# Side-chain changes in a minibinder against a Pseudoalteromonas pentapeptide repeat protein

The starting design was a helical minibinder of 70 residues, modelled against a pentapeptide repeat-containing protein from Pseudoalteromonas. All structures and outcomes described here came from computational prediction, and binding was never measured.

Target sequence: MSDLSVLTDKKFQSVEFADIDFTLLQGMMRAEFNDCRFTNCNFERKKLKDLKVTDSHFVSCSFLRTDLLGSCFEKVIFRNCQFERSNWNRTEVLNSEFINCTYNYDSGFHYAIFTNVLGFPERYLKRTGKMDLGQIF

Starting design: MRYERATDDEVEEIVDAYWPFMRRDGIRNASQVVIGLAIFLEEQGIIVPLDSFARLARRSRRRLREAQRQ

A model of the two together, with the target as the first chain:
């Protein structure tokens, strides 16, 4: 019964997750993924708080309404992913690329830091209508 | 327990070791096989490259399907 929460705080190396519905899991907070591949995975409405993801690829994954609060993505490729209504507040995205992904204006980006990122539409980073105090400085 | 490329014999040995874990934890579908395998390898300190992971997952799913036919 509790094995759906076992991903919390786990560290995964070189794992391939194909066709996984992560919405069936209870927890993934603070999980770490290095050199992992996610193909056709569903993260809709999932709380992915404080993840650390490095050297990984997401292909054809759904992040619809996904809460990414405080997560870090470095050297990550997102290809053909959906990000509508996702929460990117306080995320760090470094040395990463977005290819053929979809977005809308209902997503949040307060205190988000995107550095050396290709293919992400900059208008969404400027769209909030409010600037967090850290971003104003 | 780092493998550069697991041989077919090594894949079968790891699947054999994983199989009791699958039964104990009530793994019954393909997604659970993969998640359980990832957890098993992490707990055992086994590191395999991505292509070997894929082979382990396929063989483990086959084992599950065969057990479910009975």
């Amino acid at each position: 019964m509790s094995d759906l929460s076992v991903l919390t705080d786990k560290k995964f190396q070189s794992v391939e997750f194909a066709d996984i519905d992560f919405t069936l899991l209870q927890g993934m907070m603070r999980a770490e993924f290095n050199d992992c591949r996610f193909t056709n995975c569903n993260f809709e409405r999932k709380k992915l708080k404080d993840l650390k993801v490095t050297d990984s690829h997401f292909v054809s994954c759904s992040f619809l309404r996904t809460d990414l609060l405080g997560s870090c993505f470095e050297k990550v490729i997102f290809r053909n992913c959906q990000f509508e209504r996702s929460n990117w507040n306080r995320t760090e995205v470094l040395n990463s690329e977005f290819i053929n992904c979809t977005y809308n204006y209902d997503s949040g980006f307060h205190y988000a830091i995107f550095t050396n990122v290709l293919g992400f539409p900059e208008r969404y980073l400027k769209r909030t209508g409010k600037m967090d105090l850290g971003q104003i400085f | 327990m780092r493998y550069e490329r697991a041989t077919d014999d090594e894949v079968e040995e790891i699947v054999d070791a994983y199989w009791p874990f699958m039964r104990r934890d009530g793994i019954r579908n393909a997604s659970q096989v993969v998640i359980g395998l990832a957890i098993f390898l992490e707990e055992q300190g086994i590191i395999v490259p991505l292509d070997s992971f894929a082979r382990l997952a396929r063989r483990s799913r086959r084992r599950l399907r065969e057990a479910q036919r009975q």

Helix 2 of the binder lay across a hydrophobic patch. Its V34 rested against target F17 and I20, I35 against I20 and L25, A38 against F12, V15 and F17, and I39 against L7 and F12. Binder E43 formed a salt bridge with target K10. From helix 3, L50 covered target S14, V15, E16 and R37, while F53 lay over V15 and E16.

Each step mutated the reference, meaning the best design up to that point, and was compared with it.

## Helices 2 and 3 and the loop between them

Step 1, S31L+F53M, was predicted to diminish binding sharply. In the reference, binder S31 on helix 2 grazed target D19, I20 and D21, and F53 covered V15 and E16. The mutant could not be placed on the target with confidence, so its contacts were unknown and neither mutation could be singled out.

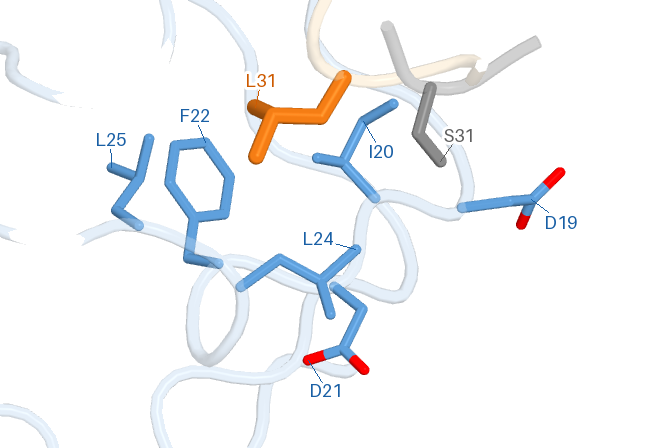
S31L near target D19, I20, D21 and L25, with the old side chain in gray, the new one in orange and target residues in blue. Throughout, dashed lines are the polar contacts of just the one model drawn; only those that persist from model to model count as bonds in the text.

In step 2, I47S was expected to give a weaker binder. The loop isoleucine had only brushed target Q13, and serine made no lasting contact. On helix 2, I39 lost target L7 while I35 gained L4. The isoleucine may have helped to position the helices in a way that a small polar residue could not.

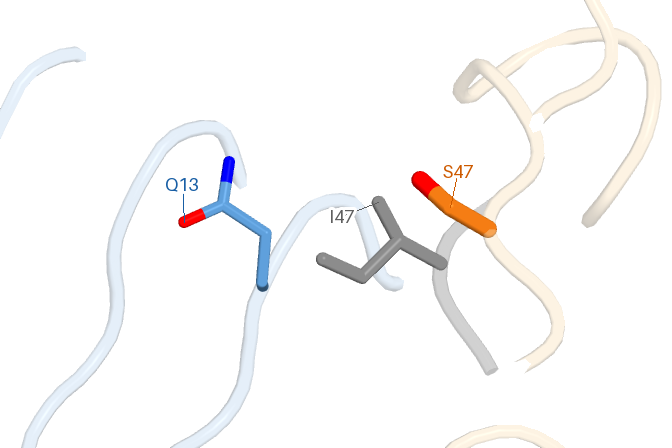
I47S beside target Q13.

The L56I mutant of step 3 was predicted to bind more weakly. Neither side chain at this helix 3 position touched the target consistently, although binder L50 lost its contact with target R37. Any effect was probably indirect, perhaps because β-branched isoleucine suits a helix less well than leucine.

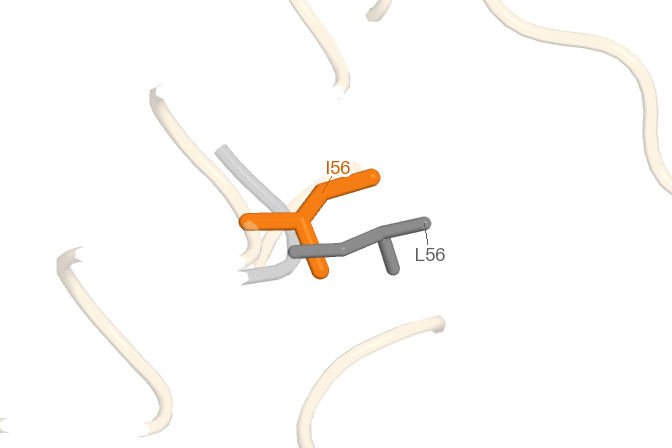
L56I, with no target residue close enough to be drawn.

Step 4 introduced S31F, which was predicted to bind far more weakly. Where serine had skimmed the surface, the ring settled against target I20 and L25. Binder Q32 and I35 gained target L4, and I35 also reached L7, but I39 lost both L7 and F12. The bulky ring may have bought its own contacts at the cost of the fit further along helix 2.

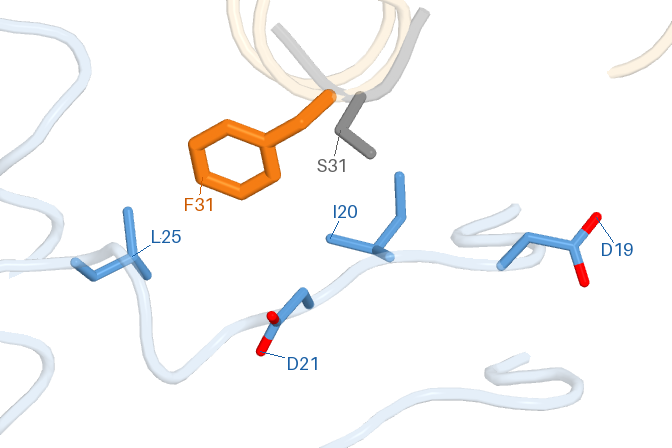
S31F among target D19, I20, D21 and L25.

With F53N, in step 5, the design was expected to be a much weaker binder. Asparagine still touched target V15 and formed a hydrogen bond to the E16 backbone, but no longer lay against E16 as the ring had. A small amide was apparently a poor substitute for a broad nonpolar face over this strand.

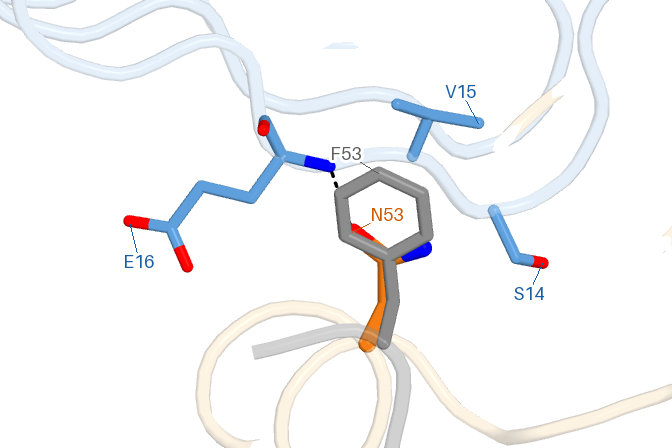
F53N over target S14, V15 and E16.

L50R, in step 6, was predicted to diminish binding. Arginine kept the leucine's contacts with target S14, V15 and R37, lost E16, and added a salt bridge and a backbone hydrogen bond to D35. It also brought a positive charge close to target R37. Repulsion and poorer nonpolar coverage plausibly outweighed the new bonds.

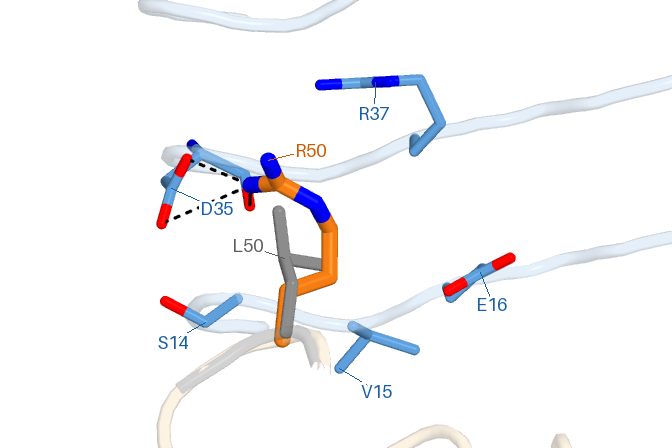
L50R with target S14, V15, E16, D35 and R37.

## Polar residues and the target strands

Step 7 combined E42R+A54T and was predicted to diminish binding greatly. Binder E42 on helix 2 had lightly touched target K10 and K11, whereas arginine grazed only K11. On helix 3, threonine turned a marginal contact with target E16 into a hydrogen bond. Binder S31 gained target I20, but I39 lost L7 and F12, and L50 lost R37. A positive charge beside lysines was a plausible liability, though the two mutations were not tested separately.

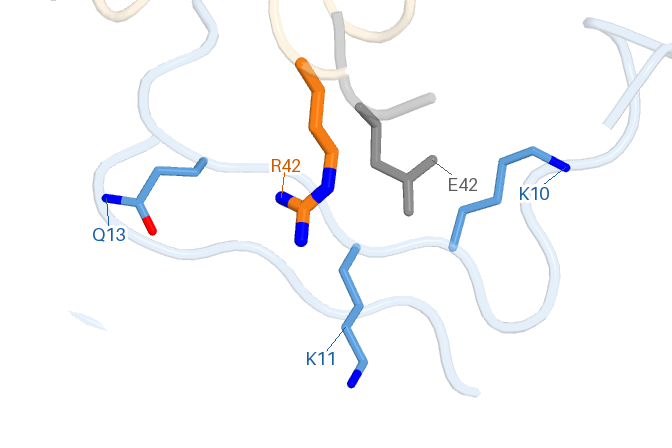
E42R near target K10, K11 and Q13.

E42Q, in step 8, was expected to make a weaker binder. Glutamine lay more closely against target K11 than glutamate had and hydrogen-bonded to its backbone, while binder F21 and R24 gained target M1. These added contacts did not explain the result. Removing a negative charge near target K10 and K11 may have mattered more.

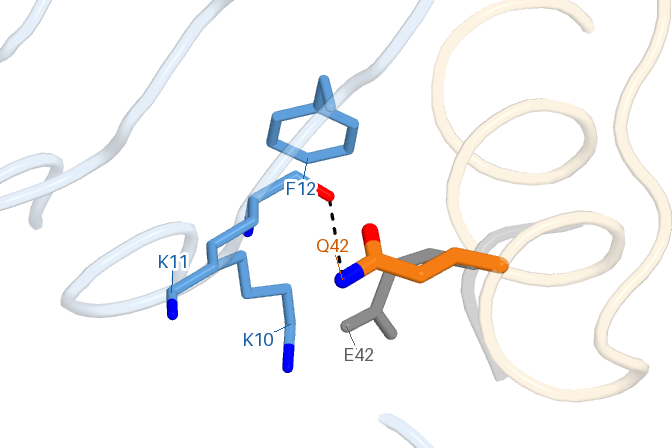
E42Q beside target K10, K11 and F12.

For S31A+F53Q, step 9, the prediction was much weaker binding. Alanine only skimmed target I20 and L25. Glutamine behaved like the earlier asparagine, touching target V15 and hydrogen-bonding to the E16 backbone. The binder shifted: I35 gained target L7 and F12, and A54 gained E16, while V34 lost I20, A38 lost V15 and I39 lost L7. The result resembled that of F53N, but S31A could also have contributed.

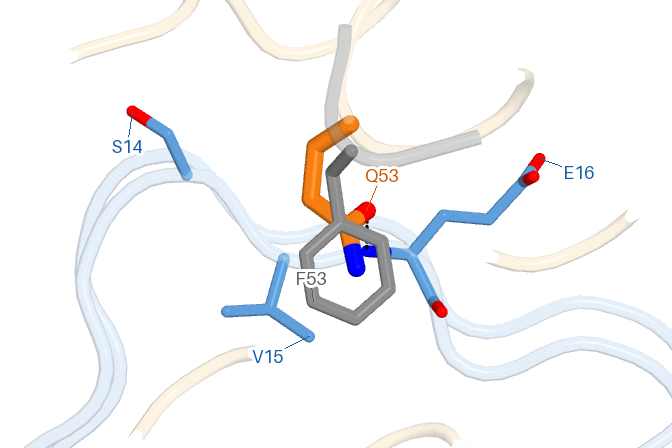
F53Q over target S14, V15 and E16.

Step 10, E42D+L50K, was also predicted to bind far more weakly. The shorter aspartate kept the charge but had no stable contact with the target. Lysine touched target S14 and C36 and formed a salt bridge with D35, giving up the leucine's hold on V15, E16 and R37. Binder I39 again lost target L7 and F12, as S31 gained I20. As with L50R, a D35 salt bridge came with a poorer design, although here either mutation could have been responsible.

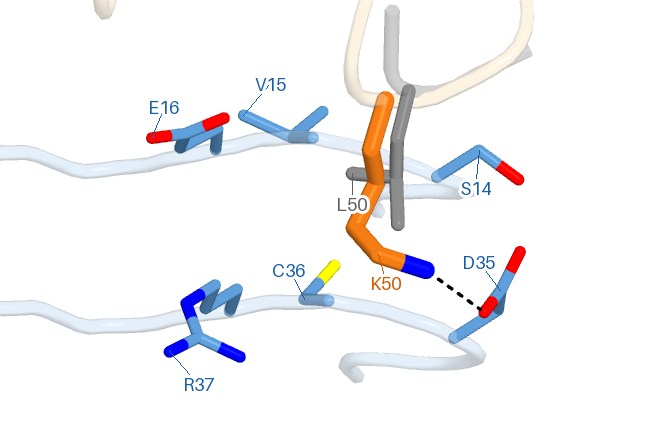
L50K among target S14, V15, E16, D35, C36 and R37.

In step 11, L50H was predicted to diminish binding severely. Histidine retained target S14, E16 and R37 but lost V15, the hydrophobic member of the group that leucine had covered. A flat, polar ring probably fitted this site less well than a branched aliphatic side chain. The starting design remained the reference.

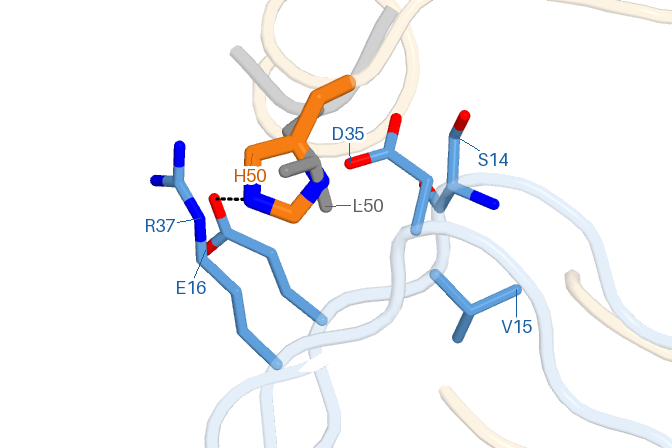
L50H with target S14, V15, E16, D35 and R37.

## The target N-terminus and neighbouring lysines

Step 12 introduced D25H+I27V and was predicted to boost binding. Neither binder D25 on helix 1 nor I27 in the following loop had made a persistent target contact. Histidine now lay against target S2 and L4 and hydrogen-bonded to the S2 backbone, while valine brushed L4. The ring offered both a polar group and a packing surface, and its introduction removed a negative charge from the vicinity of target D3. The contacts pointed to histidine, but neither mutation was tested alone. Both were carried forward in the new reference.

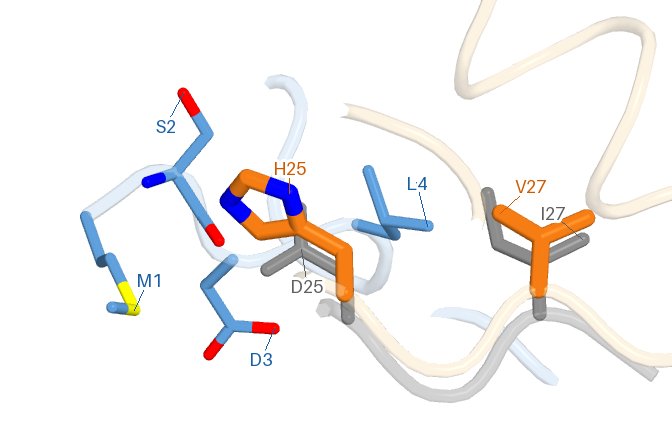
D25H+I27V beside target M1, S2, D3 and L4.

The I39A+E43M mutant of step 13 was expected to be a weaker binder. In the new reference, I39 contacted target L4, L7, K10 and F12, and E43 hydrogen-bonded to S2. Alanine merely grazed target M1, and methionine rested against M1 without that hydrogen bond. Binder I35 picked up target L4 and L7, and R61 bonded to the A18 backbone. However, binder F21 and H25 both lost L4, and H25 lost its S2 bond, suggesting a looser hold on the N-terminal segment.

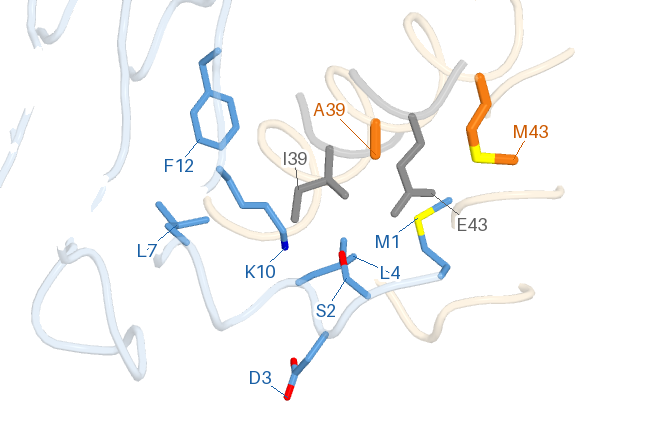
I39A+E43M near target M1, S2, L4, L7, K10 and F12.

Step 14, E42Q+E43Q, was predicted to bind more weakly. Q42 again hydrogen-bonded to the target K11 backbone, but Q43 lost the glutamate's bond to S2 and found no regular partner. Binder S31 gained target I20, while I39 lost L7 and L50 lost R37. The outcome agreed with step 8 and with a preference for acidic residues near the target lysines.

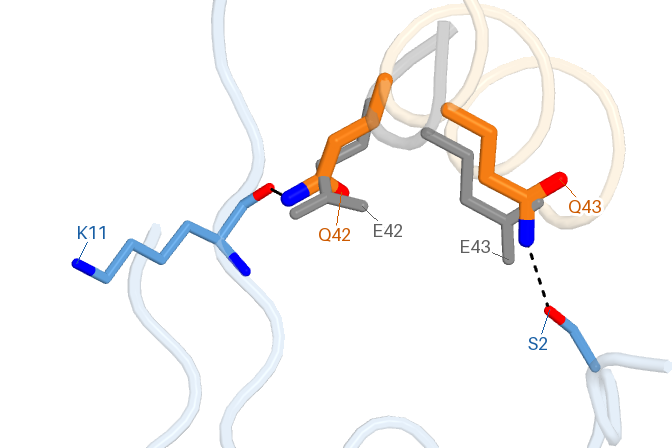
E42Q+E43Q with target S2 and K11.

F21L+P49A, in step 15, left predicted binding essentially unchanged. On helix 1, leucine touched target M1 where phenylalanine had touched L4. In the loop, alanine grazed target S14 just as proline had. Binder H25 lost its bond to target S2, whereas I35 gained I20, and E42 gained K10 and a hydrogen bond to the K11 backbone. Gains and losses may have cancelled, and the pair was not kept.

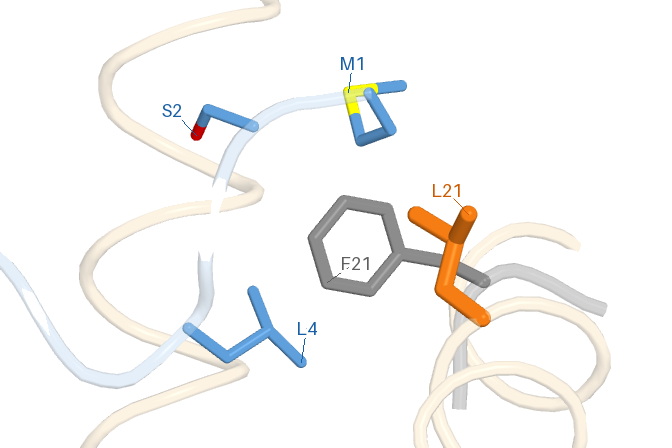
F21L near target M1, S2 and L4.

## The hydrophobic patch and adjoining strand

In step 16, V34T was predicted to bind more tightly. Valine on helix 2 had contacted target F17 and I20. Threonine kept F17, and neighbouring binder I35 took over I20. Threonine has nearly the shape of valine, with a hydroxyl in place of one methyl, and may have let the helix settle differently. No new hydrogen bond to the target appeared, so the contacts explained the gain only in part. V34T joined D25H+I27V in the reference.

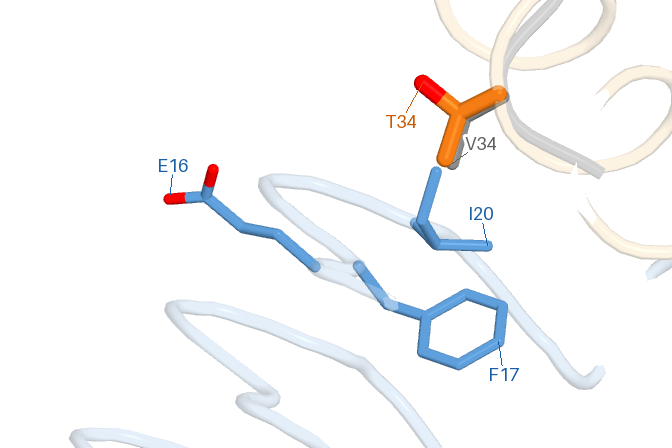
V34T beside target E16, F17 and I20.

L50I, in step 17, was expected to bind about as well as the reference. Isoleucine preserved the leucine's contacts with target S14, V15, E16 and R37 and added C36. Unlike arginine or histidine, a similarly sized aliphatic residue was tolerated, but it offered no clear advantage and leucine was retained.

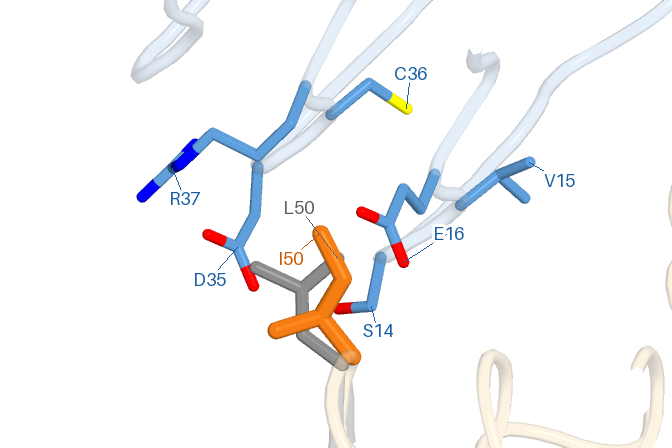
L50I among target S14, V15, E16, D35, C36 and R37.

Step 18, S31A+I39L, was predicted to diminish binding. Alanine sat against target I20 more firmly than serine had, but leucine kept only K10, losing the isoleucine's contacts with L4 and L7. Binder Q32 gained target L4 and I35 gained L7, while F21 and H25 lost L4, and I35 lost I20. The branching of isoleucine may have mattered, though the effect could not be separated from that of S31A.

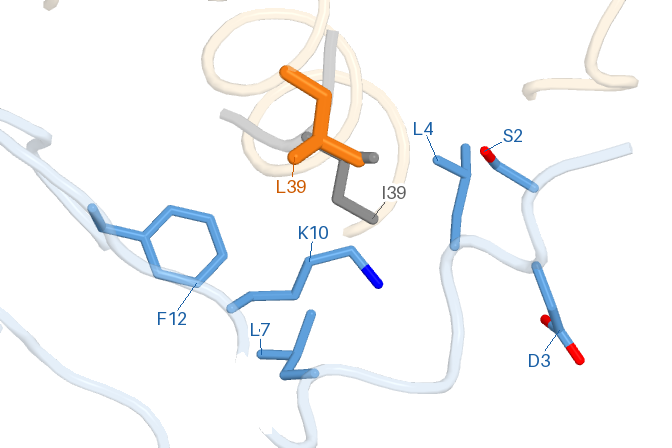
I39L near target S2, L4, L7, K10 and F12.

## The resulting interface

The best design was that of step 16, carrying D25H+I27V+V34T. It was predicted to bind far more tightly than the starting design, and its interface was modelled with confidence.

Final design: MRYERATDDEVEEIVDAYWPFMRRHGVRNASQVTIGLAIFLEEQGIIVPLDSFARLARRSRRRLREAQRQ

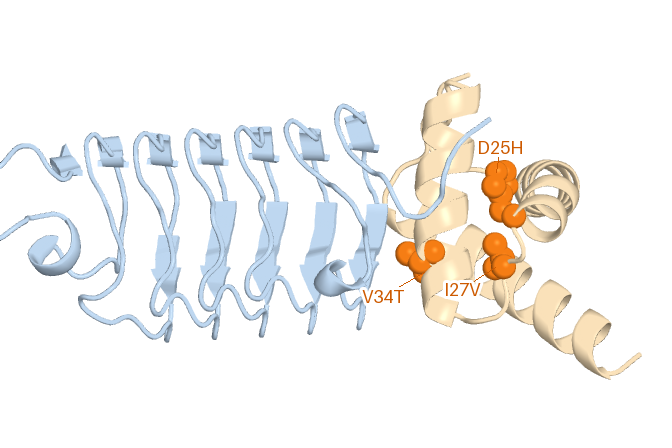
The whole final complex, with the target in pale blue, the binder in pale orange and the side chains that differ from the start as orange spheres.

The predictions favored a mainly nonpolar helix 2 face: binder T34 against target F17, I35 against F17 and I20, the small A38 against F12, V15 and F17, and I39 against L4, L7 and K10. Threonine was preferred to valine at position 34, while I35 and A38 were never varied. On helix 1, they favored H25, introduced together with V27, which bonded to the target S2 backbone and joined F21 in covering L4.

Over target V15 and E16, the predictions favored leucine or isoleucine at binder position 50 and phenylalanine at 53. Near target K10 and K11, they favored glutamate at 42 and, less certainly, at 43. They disfavored a bulky ring at 31, polar or positively charged replacements at 50, amides at 53, and the changes tried at I47 and L56, despite those residues' scant contact with the target. New hydrogen bonds and salt bridges generally did not raise predicted binding when they came at the expense of existing nonpolar packing.